# Fitting a minibinder to a charged surface of a DUF488 protein

This site on a DUF488 family protein from Desulfovibrio mixes acidic loops, basic side chains, exposed backbone and small nonpolar patches. Water already satisfies its polar groups, so a binder must make up for the hydrogen bonds it displaces. Here a 65-residue minibinder faces that problem. All structures and binding effects come from a computer model's assessment of the interface, not from measurement.

Target sequence: MSIILHRVYEHCLPDADVRILVDRIWPRGIAKAAASWDVWLKDIAPSSELRKWFAHDRGKWNEFQKRYTAELDASGAPLVRLRELLAAHGTAVFLYAAKDQDCNNAVALKNYLESRP

Starting binder: MLSDAELDRLVDAFYRRFPELAAALEADGISVRGFIRTYLRHGRYEPASRRRLPRAARRWLRRHQ

Here is the predicted structure of the unmutated complex.
């Protein structure tokens, strides 16, 4: 199983068996008919409280990852559904909107999943 | 084989023809565009949705394969 991260606003979407939007908020400027993802798994995303606290502040990145990991450990059904999608497919793309391609929720989610096969 | 423009037209037609099914798919987190693209490519819907398709929707989709 392979996970590729791709910013939803970038062109040249990689080939993959399944494309999953992992943000809680619908990306601005994308009509429903033009959605490039197969599944919007919004409940896997960080809580609104955590997202607002982080506010894309790289200085909070390490603490963000710790708090998001705790949310994922407690999430239940959204994580089960994500693992089922990943088990059913050889490759997956996680789509996200954040401008910071290194310090965002999709990076944290991929790291979480790879540390817990 | 299916161009983006053809897919756009099918997506729009699907929303018009099956608005309740489209809403149900979206409630499950499934994009209508992704659903149509996957169905036309594979002849079935594979993502984690457990939703059964109405007969009319299956017939409509087969006409476009």
């Amino acid at each position: 199983m392979s996970i590729i991260l791709h910013r939803v606003y970038e062109h040249c979407l990689p080939d993959a068996d399944v494309r999953i939007l992992v943000d809680r908020i619908w990306p601005r400027g994308i009509a429903k008919a033009a959605a490039s993802w197969d599944v919007w798994l919004k409940d896997i995303a960080p809580s609104s409280e955590l997202r607002k606290w982080f506010a894309h502040d790289r200085g909070k990145w390490n603490e963000f990852q710790k708090r998001y990991t705790a949310e994922l450990d407690a999430s239940g059904a959204p994580l089960v559904r994500l693992r089922e999608l990943l088990a059913a497919h050889g490759t997956a793309v996680f789509l996200y909107a954040a401008k910071d391609q290194d310090c965002n929720n999709a990076v944290a989610l991929k790291n979480y999943l790879e540390s817990r096969p | 084989m299916l161009s983006d423009a053809e897919l756009d037209r099918l997506v729009d037609a699907f929303y018009r023809r099956f608005p309740e099914l489209a809403a149900a798919l979206e409630a499950d987190g499934i994009s209508v565009r992704g659903f149509i693209r996957t169905y036309l490519r594979h002849g079935r819907y594979e993502p984690a949705s457990r939703r059964r398709l109405p007969r009319a929707a299956r017939r409509w989709l087969r006409r476009h394969q």

Each mutant is made from and compared with the parent, the best design so far. Residues belong to the binder unless identified as the target's.

## Around the target's D38 loop

The first mutant combines E26->Q and S31->D. E26, in helix 2, forms a salt bridge with target K32, while the loop residue S31 hydrogen-bonds to the backbone of target W37 and D38. The predicted effect is much weaker binding. The model cannot place this mutant reliably. Losing the salt bridge and bringing a carboxylate near target D38 could both contribute.

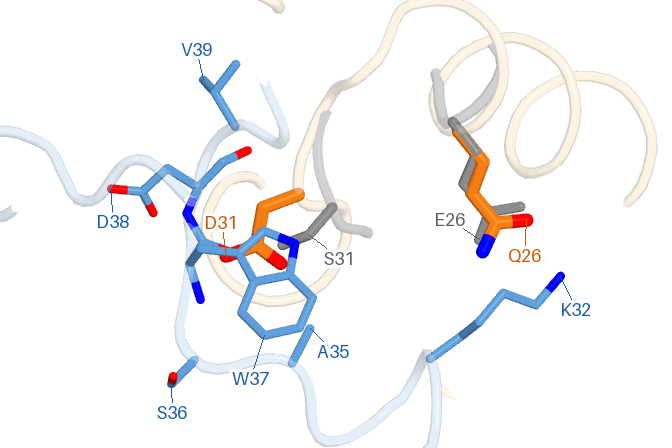
S31->D and E26->Q are overlaid on the parent's pose near target K32, W37 and D38, with old side chains gray, new ones orange and target residues blue. These views use one predicted model apiece and draw its polar contacts as dashes; a bond that most other predictions lack is treated as absent in the text.

Next come F35->L in helix 3 and E46->I in the following loop, where neither original residue has a steady target contact. The model predicts improved binding. L35 still has no partner, but I46 rests against target D38 and V39, and R41 gains a salt bridge with target D15. Trading a negative charge for a nonpolar group beside an aspartate plausibly helps, although the replacements are not tested separately. Both are carried forward.

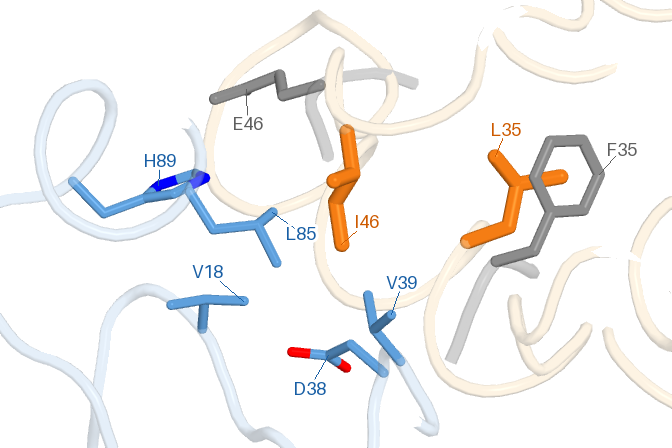
E46->I and F35->L are shown with target V18, D38, V39 and L85.

T38->Y enlarges a helix 3 residue that lies against target D38. In the model, this mutant looks like a far better binder than the parent. The tyrosine touches and hydrogen-bonds to target H89, which P47 now contacts too. Its long, hydroxyl-tipped ring probably reaches a partner that threonine cannot. This mutant becomes the parent.

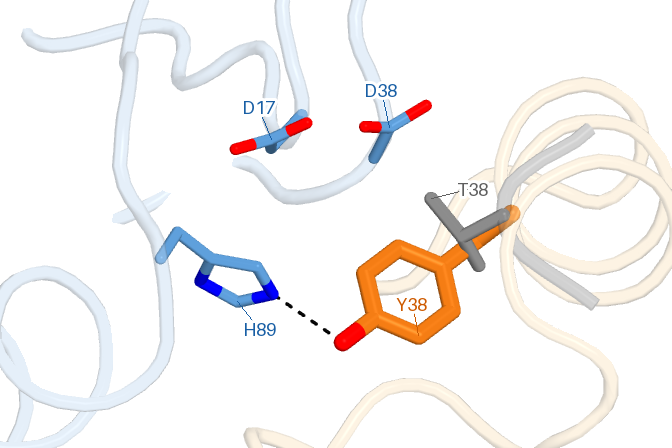
T38->Y is shown with target D17, D38 and H89.

## The binder's helices and their connections

E26->N and R37->A alter two charged residues. E26 pairs with target K32. R37, in helix 3, forms a salt bridge with target D38, hydrogen-bonds to the backbone of target A16 and D17, and lies against target R19 despite their like charges. Predicted binding is far worse than the parent's. No dependable pose emerges, plausibly because both salt bridges are removed and alanine cannot supply arginine's hydrogen bonds.

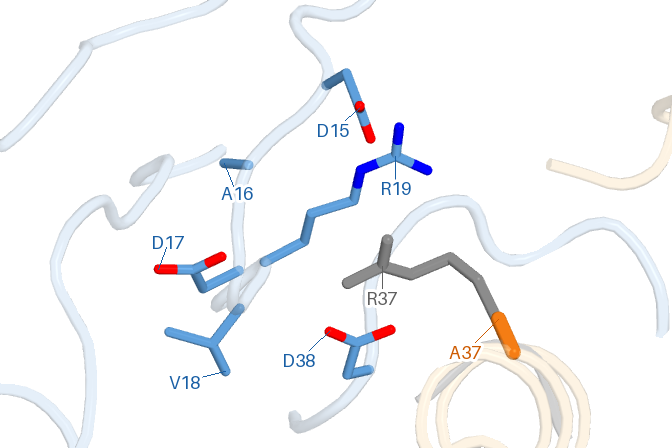
R37->A is overlaid on the parent's pose near target A16, D17, R19 and D38.

L40->A trims a helix 3 residue with no lasting target contact. If we introduce it, we expect roughly steady binding. A40 also lacks a partner, and R37 loses its hydrogen bond to target D17. The leucine seems to matter little to the interface, and the parent stays.

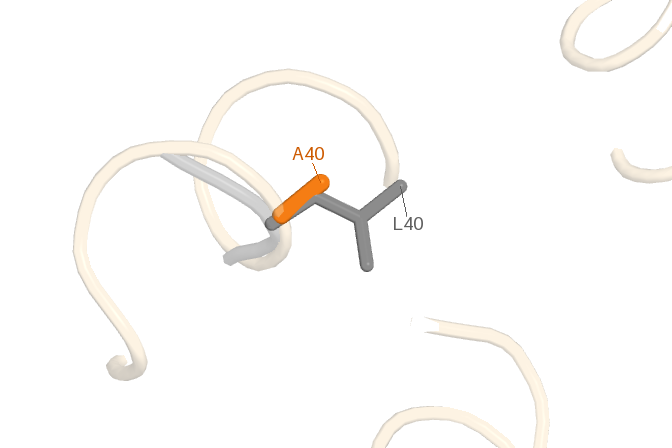
L40->A is shown, with no target residue close enough to draw.

V11->I and I30->M change two nonpolar contacts: V11 in helix 1 touches target A33, and the loop residue I30 touches target V39. The predicted effect is that binding weakens greatly. The model finds no convincing arrangement. Bulkier isoleucine or longer methionine may fit poorly, but their effects cannot be separated.

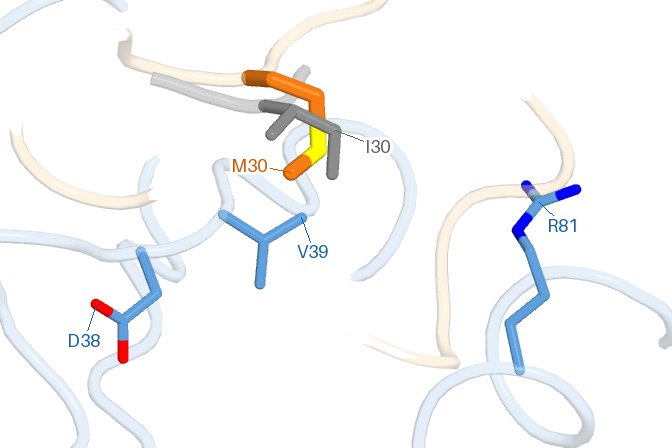
I30->M is shown with target D38, V39 and R81.

V11->T revisits the contact with target A33, together with L21->A at a helix 2 position without steady target contact. The prediction is improved binding. T11, similar in shape to valine, keeps its contact, and A21 makes none. Elsewhere, S31 gains packing against target D38 and P47 against target E84, while I30, P47 and A48 lose contacts with target V39, H89 and R81, respectively. These shifts do not clearly explain the gain. Both replacements enter the parent.

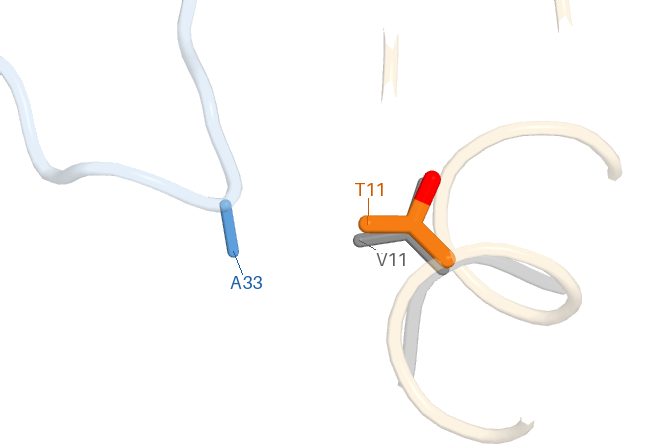
V11->T is shown beside target A33.

## The loops flanking helix 3

R37->D reverses the charge facing target D38, and P47->R replaces a loop proline that rests on target E84 and L85 and hydrogen-bonds through its backbone to target R81. The modelled mutant looks like a much poorer binder than the parent. Its placement is uncertain. Aspartate probably repels the nearby target acids, and losing proline may loosen the loop.

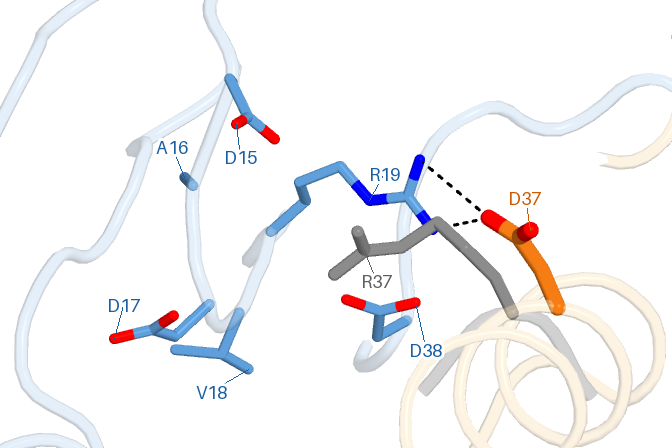
R37->D is shown with target D15, D17, R19 and D38.

G29->V adds a side chain to a loop glycine that makes a backbone-to-backbone hydrogen bond with target W40. Computed binding is far worse than the parent's. Valine keeps the bond and even touches the tryptophan, but P47 loses its contacts with target R81 and E84. Glycine adopts backbone shapes that branched residues resist, so valine may shift how the binder sits.

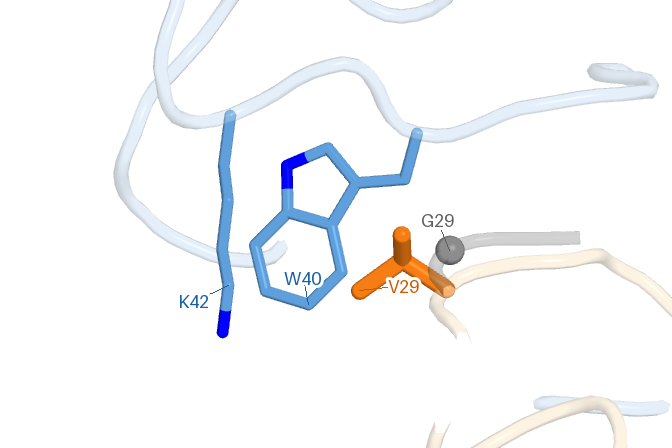
G29->V is shown with target W40 and K42.

R41->A comes with I46->N. R41, in helix 3, forms salt bridges with target D15 and D17 and hydrogen-bonds to the backbone of target A16, while I46 covers target D38 and V39. If we introduce both, we expect much looser binding. A41 has no steady contact, N46 only grazes the surface, and R37 and H42 lose hydrogen bonds to the target backbone. Lost charge pairing and lost packing may both matter.

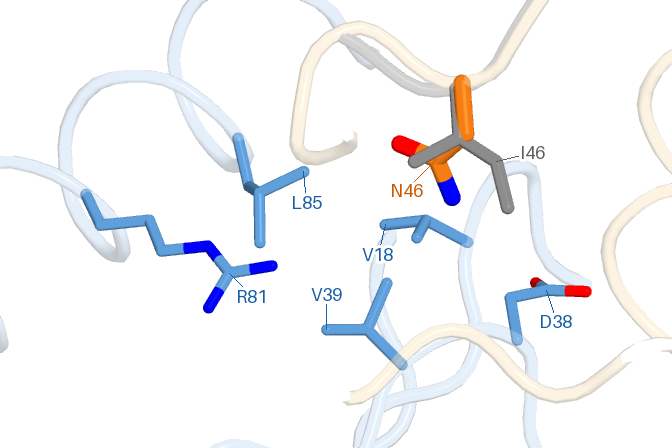
I46->N is shown with target V18, D38, V39 and L85.

H42->N and I46->R change a helix 3 histidine bonded to the backbone of target D17 and the isoleucine against target D38 and V39. The computed result is much weaker binding. R46 makes a salt bridge with target D38 and hydrogen bonds with target D17 and H89. However, N42 loses contact, and Y38 lets go of target H89. The arginine may compete with the tyrosine, a reminder that new contacts can come at the cost of existing ones.

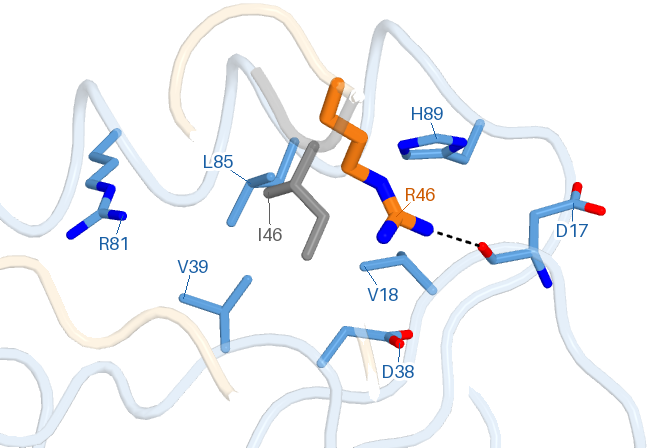
I46->R is shown with target D17, V18, D38 and H89.

## Binder position 37 and helix 4

R37->K keeps the positive charge at the position that links target D38 to the backbone of target A16 and D17. The model predicts severely impaired binding. It yields no trustworthy pose. Because this replacement stands alone, it suggests that charge is insufficient: arginine's flat guanidinium group can span several acceptors in a way that lysine's compact amine may not.

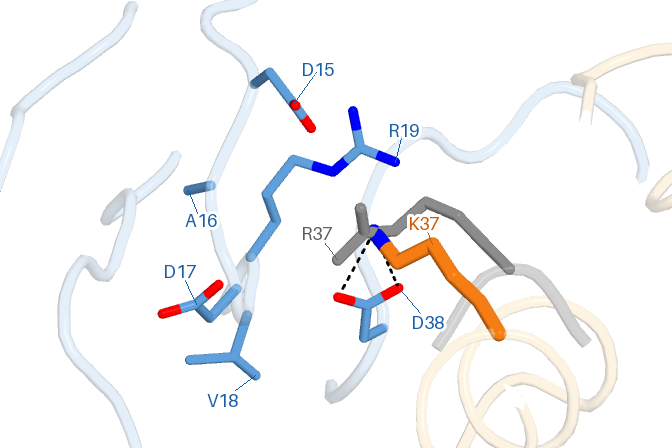
R37->K is shown with target A16, D17, R19 and D38.

S31->G and R37->H alter two residues that both contact target D38, with the serine also bonded to target W37. This mutant looks, by prediction, like a far worse binder than the parent. The model leaves its position unresolved. Histidine is shorter than arginine and mostly neutral, and glycine lacks serine's hydroxyl, so either could weaken the polar network.

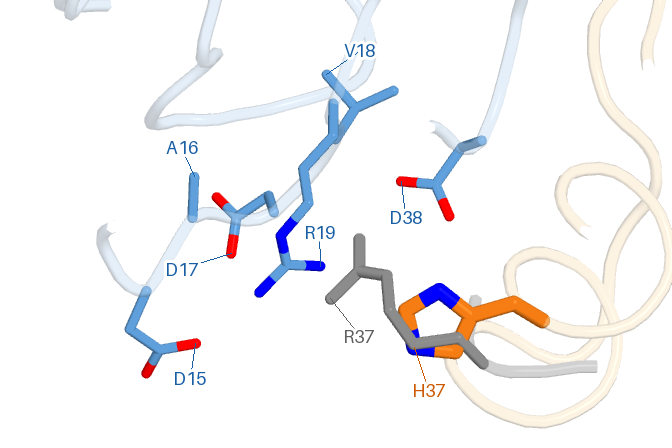
R37->H is shown with target A16, D17, R19 and D38.

A56->R adds charge in helix 4, where alanine has no steady target contact. Predicted binding is about on par with the parent's. The arginine finds no partner either, probably because it lies too far from the target. It is not kept.

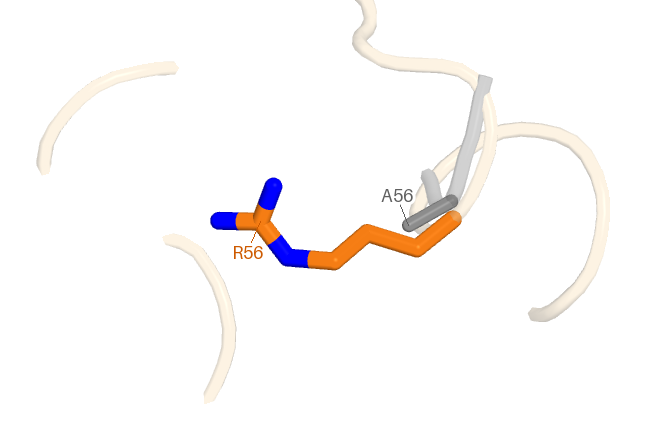
A56->R is shown, with no target residue near enough to draw.

I30->D changes a residue that now only brushes target D38 and R81, while R37->I replaces the arginine paired with target D38. If we make both replacements, we expect far looser binding. No reliable complex is predicted. Isoleucine cannot reproduce arginine's polar bonds, and the added aspartate may repel target D38.

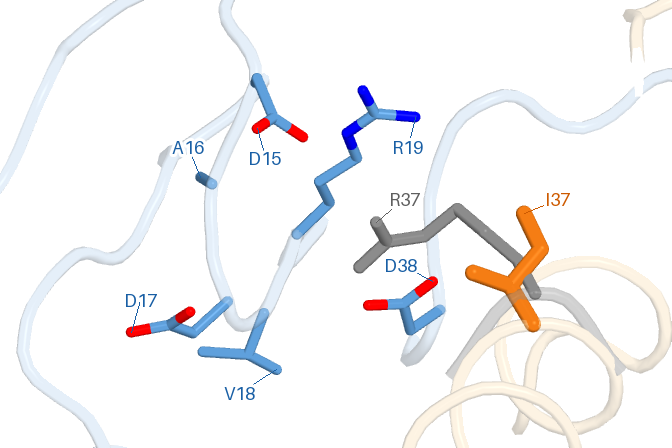
R37->I is overlaid on the parent's pose near target A16, D17, R19 and D38.

## From the target's tryptophans to its acidic loop

S31->L and R44->H are both loop replacements. S31 bonds to the backbone of target W37 and D38, whereas R44 only skims target A88 and H89. The predicted effect is weaker binding. L31 keeps the backbone bond to target D38 but loses the bond to target W37, and H44 remains marginal. T11 and Y15 also lose target A33, and R33 loses target A34. A small hydroxyl side chain may let this region sit closer.

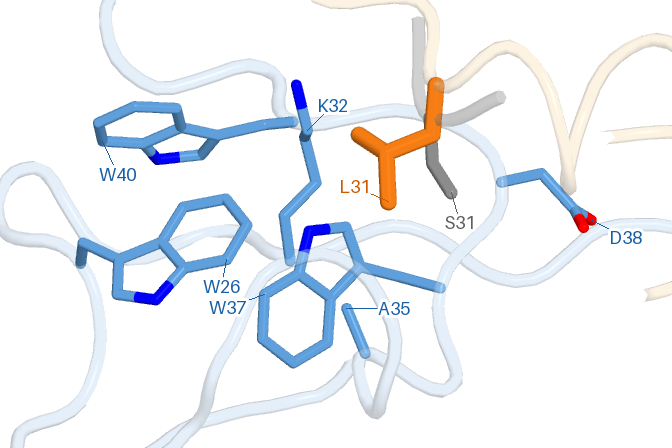
S31->L is shown with target K32, W37, D38 and W40.

G29->I and P47->A replace the glycine bonded to target W40 and the proline against target R81, E84 and L85. The model points to impaired binding. I29 keeps the backbone bond and touches target V39, W40 and R81, while A47 scarcely reaches the target. Loop strain or lost proline packing could be responsible. The setback is smaller than with valine alone at position 29, so bulk is unlikely to be the whole explanation.

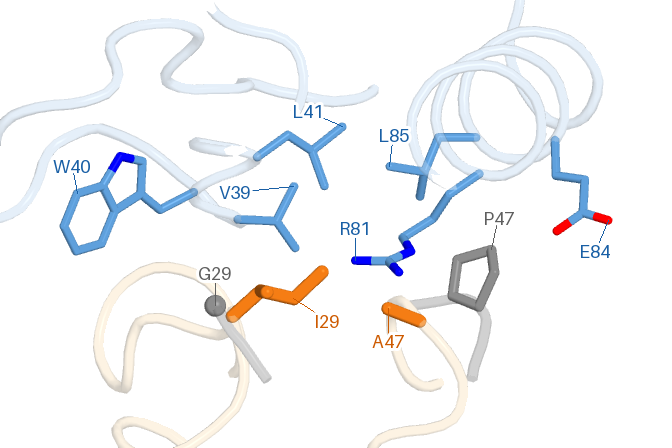
G29->I and P47->A are shown with target V39, W40, R81, E84 and L85.

T11->I and R37->D change the contact with target A33 and the network around target D38. The mutant looks much worse than the parent as a predicted binder. The model settles on no clear pose. Charge reversal is the likelier cause, given the sensitivity of position 37, although the earlier mutant containing I11 also fares badly.

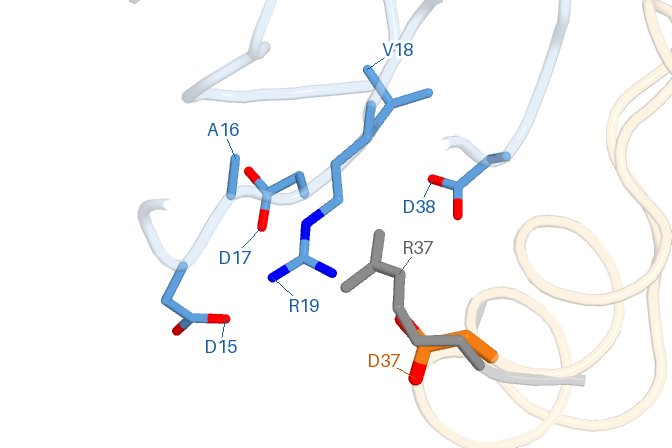
R37->D is overlaid on the parent's pose near target D15, D17, R19 and D38.

R41->N shortens and neutralizes the residue paired with target D15 and D17. Modelled binding is far worse than the parent's. N41 makes no steady contact, R37 loses its bond to target A16, and P47 releases target R81 and E84. This lone replacement suggests that a long, positive side chain here helps seat the wider interface.

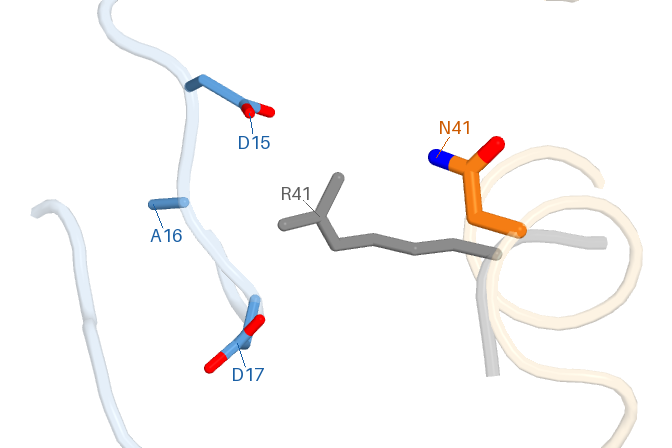
R41->N is shown with target D15, A16 and D17.

## The whole interface

The best design carries V11->T, L21->A, F35->L, T38->Y and E46->I. It is predicted to bind far better than the starting design, with a confidently modelled interface.

Final binder: MLSDAELDRLTDAFYRRFPEAAAALEADGISVRGLIRYYLRHGRYIPASRRRLPRAARRWLRRHQ

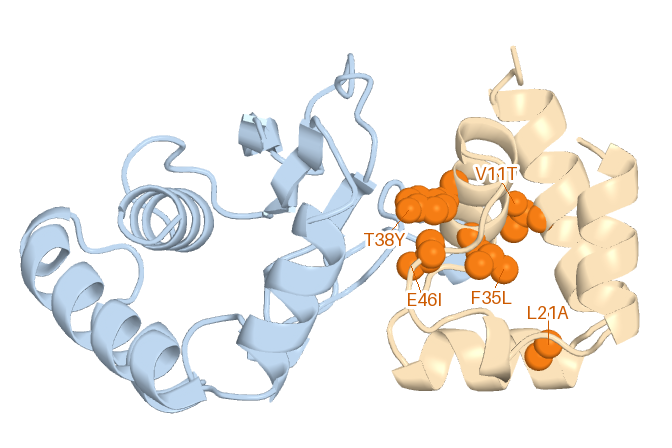
The final complex shows the target in pale blue and the binder in pale orange, with side chains that differ from the start as orange spheres.

The predictions favor a helix 3 that offers arginines at positions 37 and 41 to the target's aspartates and exposed backbone, with tyrosine at 38 reaching target H89. They also favor glycine at 29, beside target W40. Single replacements support each of these choices.

Paired replacements give more tentative support to serine at 31, histidine at 42, nonpolar isoleucine at 46, proline at 47, glutamate at 26 opposite target K32, and a compact residue at 11 beside target A33. Positions 40 and 56 appear tolerant of the replacements tried.

The predictions argue against replacing R37, even with lysine, shortening R41, putting branched side chains at 29, or placing acids near target D38. They favor added contacts that leave the existing network intact.